# Designing an antibody against a bacterial DUF3783 protein, one round at a time

The target is a DUF3783 domain-containing protein from a Lachnospiraceae bacterium.

Target sequence: MQLSSPAPFAMLYHLGNQDPYGHEIRQALRKLDISIRTLHEEDLERSVGSLCGLESSVGSLCGPESPVTPGPLTPSCTDLSGRSPAPDFPFLLMAFFPENLLDQLLHAMKEASIRIPYKAVLTKTNCTYRLRKLMEEVKSEHDTING

Starting binder, an antibody Fv with each chain numbered sequentially from its first residue: VH: EVQLVQSGPELKKPGASVKVSCKASGYTFTGYQINWVRQAPGQGLEWMGWIQVGTSELTYADDFKGRFVFSLDTSVSTAYLQISSLKAEDTAVYYCERRNLERNWGQGTLVTVSS VL: DIQVTQSPSSLSASVGDRVTITCITSTDDGSVVNWYQQKPGKVPKLLISGTDTLQPGVPSRFSGSGSGTDFTLTISSLQPEDVATYYCLQLGDDLYTFGQGTKVEIK

A model of the two together, with the target as the first chain:
């Protein structure tokens, strides 16, 4: 069964004014007419699928359908003193990109010398992950290969 | 050919509601976002917000939070703008616009609110 | 709250003149702008996307440029059919914002 994909959009974590590439990645995305959503520390415990607007993923990690919980699903990590600190590195999550659009973005990033090493696309597998888990696995994998 | 065909003009009294339709054809409806744009008579363009058809996620600009509601019926490839508790200042042409590549516009729907 | 200011609000120029319209955004967040032309009673027509990308079928006398908070639409040689109101649209993350428009007339 093939289903139509939603319109593509990108989610940016720690790619604001403090990051040297925050403006450049936004320009590249906007020139390609790709929607942008800024991710925050309170999103870290949400599933990747729920962040992308997939109803079946909210609270159920992209599993069987359950009541959708609107808005932020978890308290801020700062309310859980002594737990793992929030990731402090930039991250780019790309949802519903057609293959040609992904290639165009990667090409534009290369042409503009935009360096965002930690990035991922939404998949059926990772849509059930919490955002924190996805980010940490991508960083670990990247650092192992390039380390 | 991509087309966005909007419903016809509406004449309403203050306090009533209106629902403007925007029927899409010539493309895969769920693969795009729909923007809504307002233009009061003799005035400039105002971006009202967007709805992502495939997920039903949406955003309203600050001035349009409350009485303005975007919705969809994907079975007939149609986006809707509903305005409740109409006021005289809601008198305007309302456009739907397909986001991405070509930026196709509907022809606009004049809503007139008059006693 | 993002604001977009176009200048001038209106202008009058002769055929053949170079016309420049400026769009200033209130924030520098990696914005790009789209430029639209609207003639009376017509739907807006996209001229320039992504700050500087000329749309198919748009005459080459139109060009866009800018970065940061300052963006410009240029008509290198004004023609009678260019009489219109021009709008910039600032593309943000979740929100877009139109400038107030610039009315261009022939002297």
């Amino acid at each position: 069964m093939q289903l139509s994909s939603p319109a593509p959009f990108a989610m940016l974590y720690h790619l604001g004014n403090q990051d040297p590439y925050g403006h450049e990645i936004r320009q590249a995305l906007r020139k390609l007419d790709i929607s942008i959503r800024t991710l925050h520390e309170e999103d870290l415990e949400r599933s990747v699928g729920s962040l992308c607007g997939l109803e079946s993923s909210v609270g159920s990690l992209c599993g069987p359908e359950s009541p959708v919980t609107p808005g932020p699903l978890t308290p801020s990590c700062t309310d859980l003193s002594g737990r793992s600190p929030a990731p402090d590195f930039p991250f780019l999550l790309m949802a519903f990109f057609p293959e040609n659009l992904l290639d165009q973005l990667l090409h534009a990033m290369k042409e503009a010398s935009i360096r965002i090493p930690y990035k991922a696309v939404l998949t059926k597998t990772n849509c059930t992950y919490r955002l924190r888990k996805l980010m940490e696995e991508v960083k670990s994998e990247h650092d192992t290969i390039n380390g | 050919e991509v087309q966005l065909v909007q419903s016809g003009p509406e004449l309403k009294k203050p306090g009533a509601s209106v629902k403007v339709s925007c029927k899409a054809s010539g493309y895969t409806f769920t693969g795009y976002q729909i923007n809504w744009v307002r233009q009061a008579p003799g005035q400039g363009l105002e971006w009202m917000g967007w709805i992502q058809v495939g997920t039903s996620e949406l955003t309203y600009a600050d001035d349009f939070k409350g009485r303005f509601v975007f919705s969809l019926d994907t079975s007939v490839s149609t986006a809707y703008l509903q305005i409740s508790s109409l006021k005289a200042e809601d008198t305007a042409v309302y456009y739907c616009e397909r986001r991405n590549l070509e930026r196709n516009w509907g022809q606009g729907t004049l809503v007139t609110v008059s006693s | 709250d993002i604001q977009v200011t176009q200048s001038p609000s209106s202008l009058s120029a002769s055929v053949g003149d170079r016309v420049t319209i400026t769009c200033i955004t209130s924030t520098d967040d990696g914005s790009v702008v789209n430029w639209y032309q609207q003639k009376p009673g017509k739907v807006p027509k996209l001229l320039i996307s992504g700050t500087d990308t000329l749309q198919p079928g748009v005459p080459s006398r139109f060009s866009g440029s800018g970065s940061g908070t300052d963006f410009t639409l240029t008509i290198s040689s004004l023609q009678p059919e260019d009489v219109a109101t021009y709008y910039c649209l600032q593309l943000g993350d979740d929100l877009y914002t139109f400038g107030q428009g610039t009315k261009v007339e022939i002297k």

Everything below, structures and outcomes alike, comes from computational prediction of the complex and its binding interface, not from laboratory measurement.

1. If you have time, could you check whether light-chain p.Gly30Lys gives the target a stronger partner than the starting design, our first incumbent? No, a weaker one is predicted, so the incumbent stays. Gly30 sits in CDR-L1, where its backbone hydrogen-bonds target Arg30. Lys30 instead rests on target His23 and forms a salt bridge with target Glu24, but the whole pose shifts. Light-chain Asp29 loses its backbone bond to target Arg30, and heavy-chain Gln52 loses its contacts with target Ala7. The new salt bridge probably doesn't repay those losses.

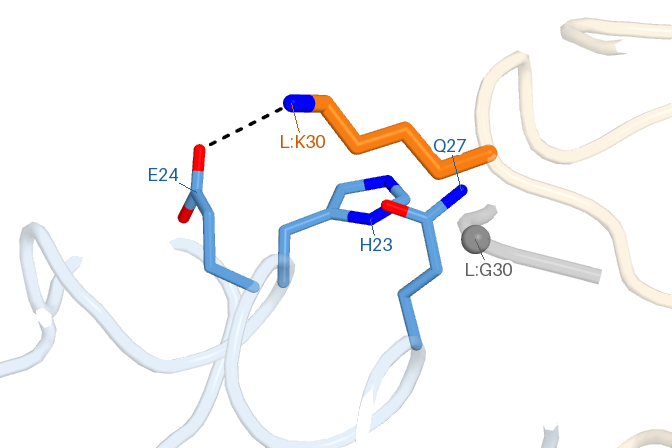
Close-up of light-chain p.Gly30Lys, with the old side chain gray, the new one orange and target His23, Glu24 and Gln27 blue, the old binder being laid onto the new pose. In every panel, a dashed line is a polar contact in that particular model; the description keeps to bonds found in a majority of the models.

2. Any binding penalty from light-chain p.Asp29Asn? Yes, a penalty is predicted, and the incumbent stays. Asp29, also in CDR-L1, holds target Arg30 twice: through a backbone hydrogen bond and through a salt bridge from its side chain. Asn29 keeps the first and loses the second. Heavy-chain Gln52 also drops its side-chain hydrogen bond to the backbone of target Ala7. The likely reason is charge: asparagine is close to aspartate in size but neutral, so it can't pair ionically with an arginine.

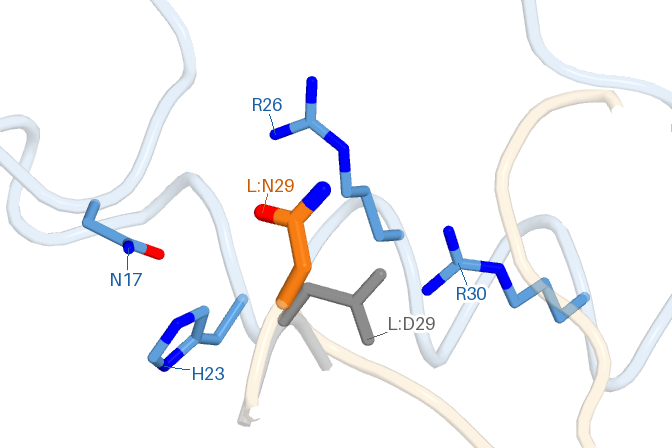
Close-up of light-chain p.Asp29Asn with target Asn17, His23, Arg26 and Arg30.

3. Evaluate the effect of light-chain p.Asp29Thr + p.Ser31Glu + p.Gly92Gln on affinity for the target. Affinity is predicted to decrease, and the incumbent stays. Thr29 keeps the backbone bond to target Arg30 but not the salt bridge. Glu31 in CDR-L1 only grazes target Gln27 and Arg30, as Ser31 did, and Gln92 in CDR-L3 touches Arg30 as lightly as Gly92 did. Light-chain Asp28 gains a side-chain hydrogen bond to target His23. Three swaps together can't be separated, but losing the negative charge at position 29 may again contribute.

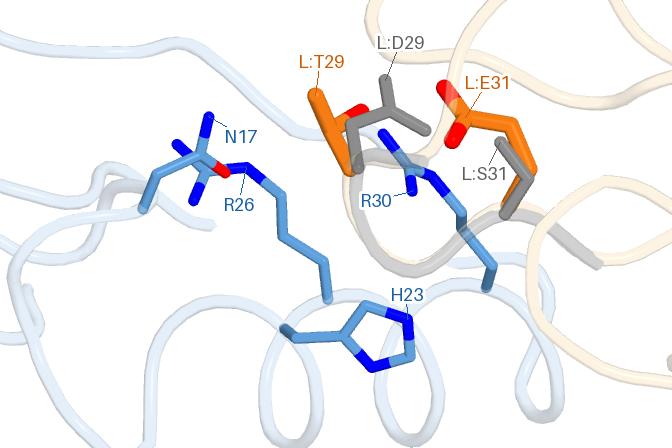
Close-up of light-chain p.Asp29Thr and p.Ser31Glu with target Asn17, His23, Arg26 and Arg30.

4. Is the light-chain p.Val32Trp variant predicted to bind the target more strongly? No, it appears to bind far more weakly, and the incumbent stays. Val32 is a compact CDR-L1 side chain resting against target Gln27 and Arg30. With Trp32, the prediction no longer settles on a trustworthy arrangement, so there are no new contacts to interpret. Size is a reasonable suspect, since tryptophan is much bulkier than valine.

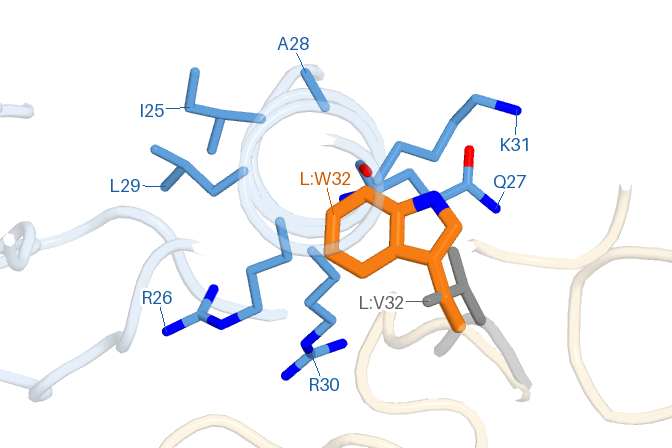
Close-up of light-chain p.Val32Trp, laid onto the earlier design's pose, with target Ile25, Arg26, Gln27, Ala28, Leu29, Arg30 and Lys31.

5. Verdict on light-chain p.Asp29Tyr? Detrimental, by a large predicted margin; the incumbent stays. Tyr29 gains contact with target Asn17 and His23 and keeps the backbone bond to target Arg30, while neighboring Gly30 adds a backbone bond to His23. Gone are the salt bridge to Arg30 and, on the heavy chain, Gln52's contacts with target Ala7. The aromatic ring adds surface, but it can't replace aspartate's charge, which may be what matters beside an arginine.

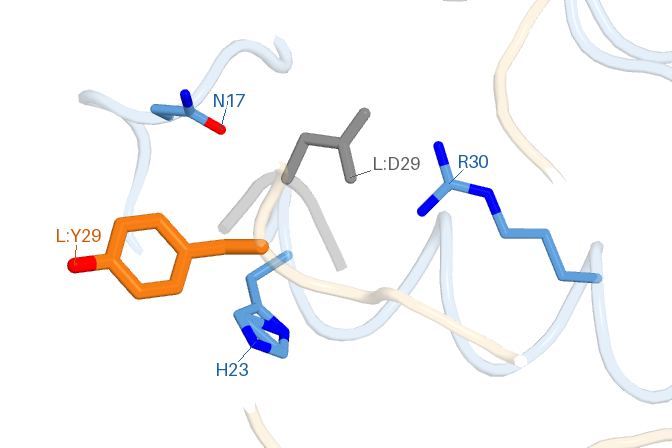
Close-up of light-chain p.Asp29Tyr with target Asn17, His23 and Arg30.

6. Would swapping the incumbent for the heavy-chain p.Gly31Ser variant improve our hit against the target? Yes, an improvement is predicted, and this variant becomes the incumbent. Gly31 lies in CDR-H1, where it makes only slight contact with target Ser5, Pro6 and Ala7. The side chain of Ser31 hydrogen-bonds the backbone of target Ser5. Glycine has no side chain to offer, so a small hydroxyl probably gains a polar contact here at little cost in space.

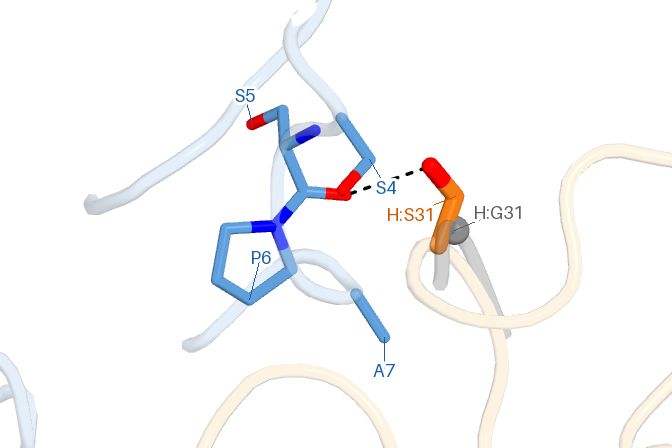
Close-up of heavy-chain p.Gly31Ser with target Ser4, Ser5, Pro6 and Ala7.

7. If you have time, could you check whether heavy-chain p.Glu57Met makes a stronger partner than the incumbent? Yes, a stronger one is predicted, and it is carried forward. Glu57, in CDR-H2, forms a salt bridge with target Arg37. Met57 gives that up and nestles against target Phe9, Met11, Arg37, Cys52 and Gly53. Nearby, heavy-chain Thr55 reaches target Phe96, and Ser56 forms hydrogen bonds with the backbone of target Gly53. The probable lesson is that a flexible, greasy side chain suits the apolar surface around Phe9 and Met11 better than a charged one.

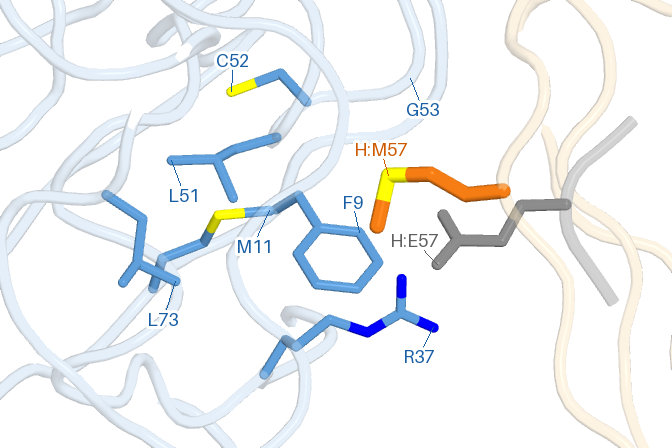
Close-up of heavy-chain p.Glu57Met with target Phe9, Met11, Arg37, Leu51, Cys52, Gly53 and Leu73.

8. Any binding penalty from heavy-chain p.Asn100Ser? None, and no bonus either: the prediction is about level, so the incumbent stays. Asn100, in CDR-H3, has a backbone hydrogen bond to target Asp33 and also rests against it. Ser100 keeps the bond but loses the packing. Since the lasting contact comes from the backbone, the side chain's identity may matter little between these two.

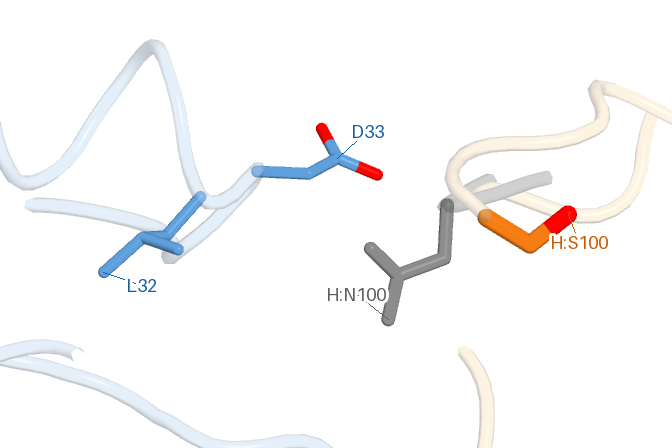
Close-up of heavy-chain p.Asn100Ser with target Leu32 and Asp33.

9. Evaluate the effect of heavy-chain p.Arg99Lys + light-chain p.Ser31Asn + light-chain p.Asp94Glu on affinity. Affinity is predicted to increase, and all three swaps are carried forward. In CDR-H3, Lys99 keeps the salt bridge to target Asp33 and adds a side-chain hydrogen bond to that residue's backbone, though Arg99's bond to target Ser35 goes. In CDR-L3, Glu94 keeps Asp94's salt bridge to target Arg37, rests against it, and pairs backbone to backbone with target Ile36. Asn31 still only skims target Gln27 and Arg30. Elsewhere, backbone bonds from heavy-chain Leu58 to Arg37 and light-chain Gly92 to Arg30 disappear. Both charged swaps preserve their charge, which probably helps, but the gain can't be assigned to any one of the three.

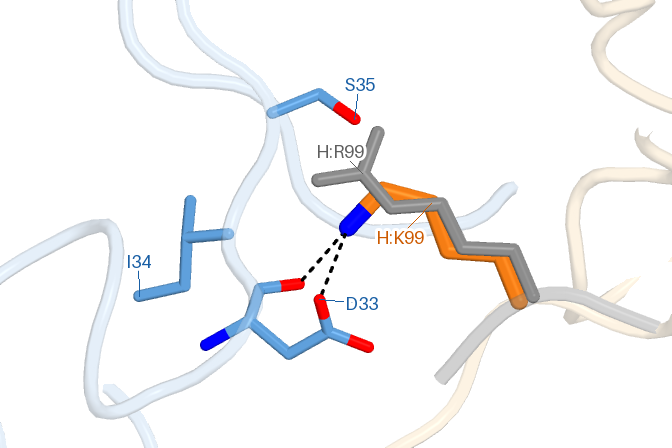
Close-up of heavy-chain p.Arg99Lys with target Asp33, Ile34 and Ser35.

10. Is the heavy-chain p.Ser31Gly + p.Gln52Leu + p.Thr55Gly variant predicted to bind more strongly? No, it appears to bind more weakly, and the incumbent stays. Gly31 loses the hydrogen bond to the backbone of target Ser5. In CDR-H2, Leu52 trades contacts with target Pro6 and Ala7 for packing on Cys52 and Gly53, and Gly55 no longer holds any lasting contact. The pose shifts, pulling Met57 off target Phe9 and Met11, although heavy-chain Tyr32 gains contacts with target Ser4 and Ser5. Losing polar groups and side-chain surface together is a likely cause, with no way to apportion it.

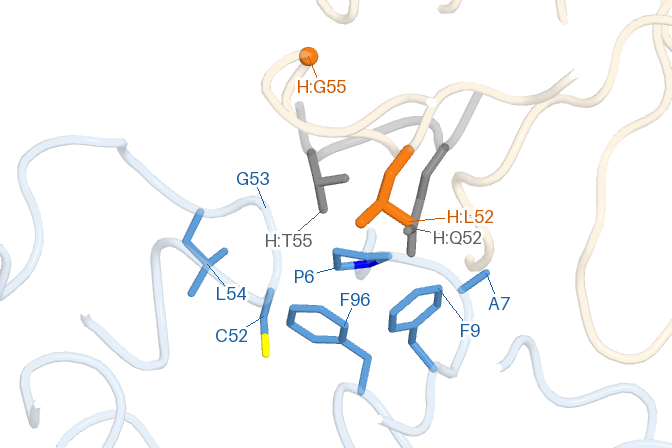
Close-up of heavy-chain p.Gln52Leu and p.Thr55Gly with target Pro6, Ala7, Phe9, Cys52, Gly53, Leu54 and Phe96.

11. Verdict on heavy-chain p.Tyr32Phe + p.Asn100Leu + light-chain p.Gly30Tyr? Detrimental, with a large predicted drop; the incumbent stays. Phe32 in CDR-H1 loses even Tyr32's light touch on target Ala7, while Leu100 keeps the backbone bond to target Asp33. Tyr30 in CDR-L1 covers target Gly16, Asn17 and His23 but gives up Gly30's backbone bond to target Arg30. Light-chain Asp28 lets go of His23, and heavy-chain Lys99 loses its bond to the backbone of Asp33. Bulk at light-chain position 30 may disturb its neighbors, but the three swaps can't be untangled.

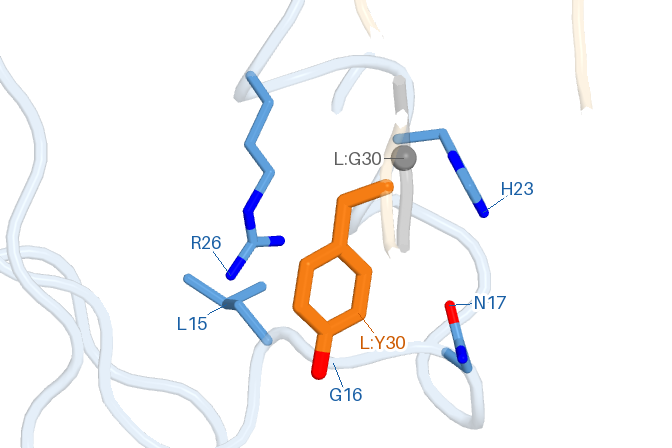
Close-up of light-chain p.Gly30Tyr, the old binder laid onto the new pose, with target Leu15, Gly16, Asn17, His23 and Arg26.

12. Would swapping the incumbent for heavy-chain p.Leu101Asp + light-chain p.Asp28Ser + light-chain p.Gly30Ile improve our hit? No, a setback is predicted, and the incumbent stays. In CDR-H3, Leu101 rests on target Asp33; Asp101 makes no lasting contact. Ser28 barely reaches target His23, which Asp28 had held, and Ile30 loses the backbone bond to target Arg30. Light-chain Asn31 picks up contacts with His23, Gln27 and Arg30, but Asp29's salt bridge to Arg30 is lost. One possible factor is repulsion between Asp101 and target Asp33, both negative, though the swaps came as a group.

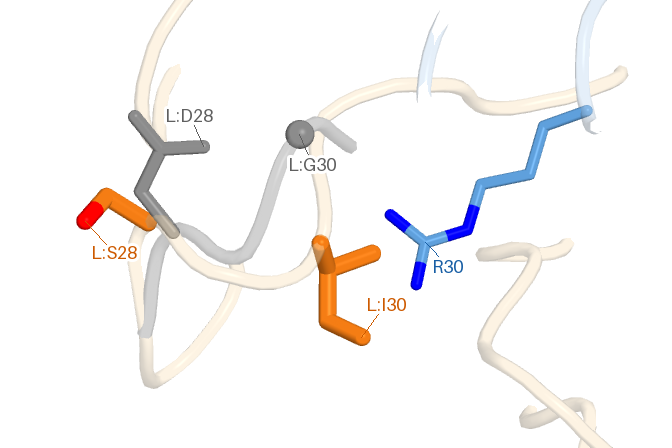
Close-up of light-chain p.Gly30Ile and p.Asp28Ser, the old binder laid onto the new pose, with target Arg30.

13. If you have time, could you check whether light-chain p.Gly50Gln gives the target a stronger partner than the incumbent? No, an equivalent one is predicted, so the incumbent stays. In CDR-L2, Gly50 has a backbone bond to target Lys31. Gln50 replaces it with a side-chain bond to the backbone of target Arg30 and packing on Lys31. Light-chain Gly30 and heavy-chain Leu58 gain backbone bonds to target His23 and Arg37, while light-chain Asp52 loses its salt bridge to Lys31. Gains and losses seem to offset each other.

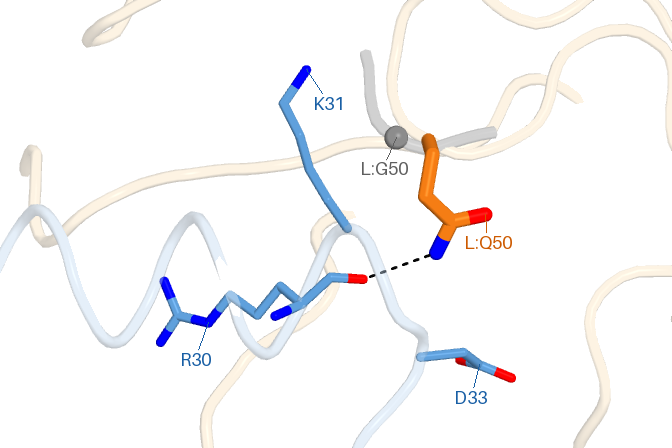
Close-up of light-chain p.Gly50Gln with target Arg30, Lys31 and Asp33.

14. Any binding penalty from heavy-chain p.Leu101Tyr + light-chain p.Gly50Tyr + light-chain p.Gly92Arg? Yes, a penalty is predicted, and the incumbent stays. Tyr101 still rests on target Asp33, and Tyr50 reaches target Arg30, Lys31 and Asp33, with a hydrogen bond to the last. Yet heavy-chain Lys99 loses its packing on Asp33 and its bond to that residue's backbone, and Asn100 loses its backbone bond there. Arg92 only brushes target Arg30, and placing two positive charges close together may hurt. The contacts don't show which swap matters most.

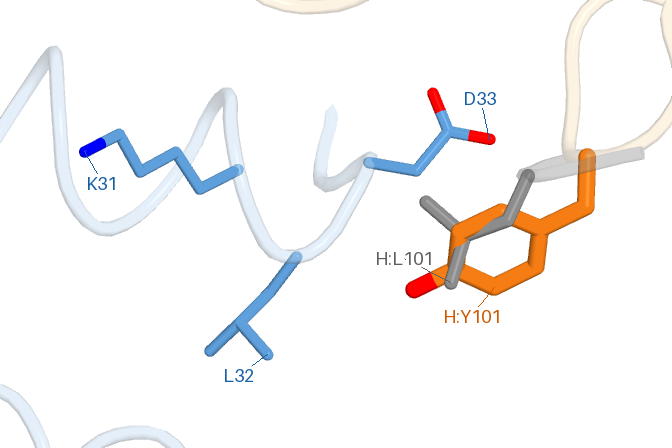
Close-up of heavy-chain p.Leu101Tyr with target Lys31, Leu32 and Asp33.

The overall best is therefore the design from round 9, predicted to be far better than the start. It carries heavy-chain p.Gly31Ser + p.Glu57Met + p.Arg99Lys and light-chain p.Ser31Asn + p.Asp94Glu.

Final sequence: VH: EVQLVQSGPELKKPGASVKVSCKASGYTFTSYQINWVRQAPGQGLEWMGWIQVGTSMLTYADDFKGRFVFSLDTSVSTAYLQISSLKAEDTAVYYCERKNLERNWGQGTLVTVSS VL: DIQVTQSPSSLSASVGDRVTITCITSTDDGNVVNWYQQKPGKVPKLLISGTDTLQPGVPSRFSGSGSGTDFTLTISSLQPEDVATYYCLQLGDELYTFGQGTKVEIK

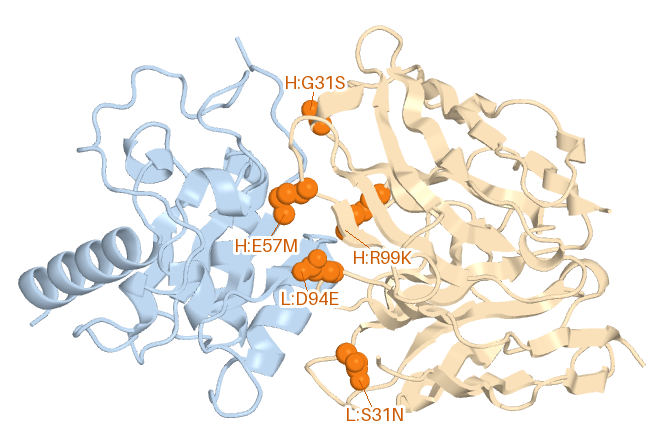
The whole final complex, with the target pale blue, the binder pale orange and the side chains that differ from the start shown as orange spheres.

What does this target want from a binder? The predictions favor matching its charges. Target Arg26, Arg30, Lys31 and Arg37 call for acids, supplied by light-chain Asp29, Asp52, Asp93 and Glu94. Position 29 is the best tested: asparagine and tyrosine each rank lower alone, and threonine does so within a group. Target Asp33 calls for a base, and heavy-chain Lys99 fills that role, though its advantage over arginine was never isolated.

Heavy-chain position 57 favors a flexible hydrophobic side chain against target Phe9 and Met11, even at the cost of a salt bridge. Heavy-chain position 31 favors serine's small hydroxyl near target Ser5. Light-chain position 32 favors compact valine over tryptophan. Light-chain position 30 looks best left as glycine: lysine ranks lower alone, and tyrosine and isoleucine do so in groups. Heavy-chain position 100 accepts asparagine or serine, and light-chain position 50 accepts glycine or glutamine.

The predictions advise against neutralizing light-chain Asp29 or adding bulk at light-chain position 32. More tentatively, because the evidence comes from grouped swaps, they favor keeping heavy-chain Gln52, Thr55 and Leu101, and avoiding an acid beside target Asp33 or a base beside target Arg30.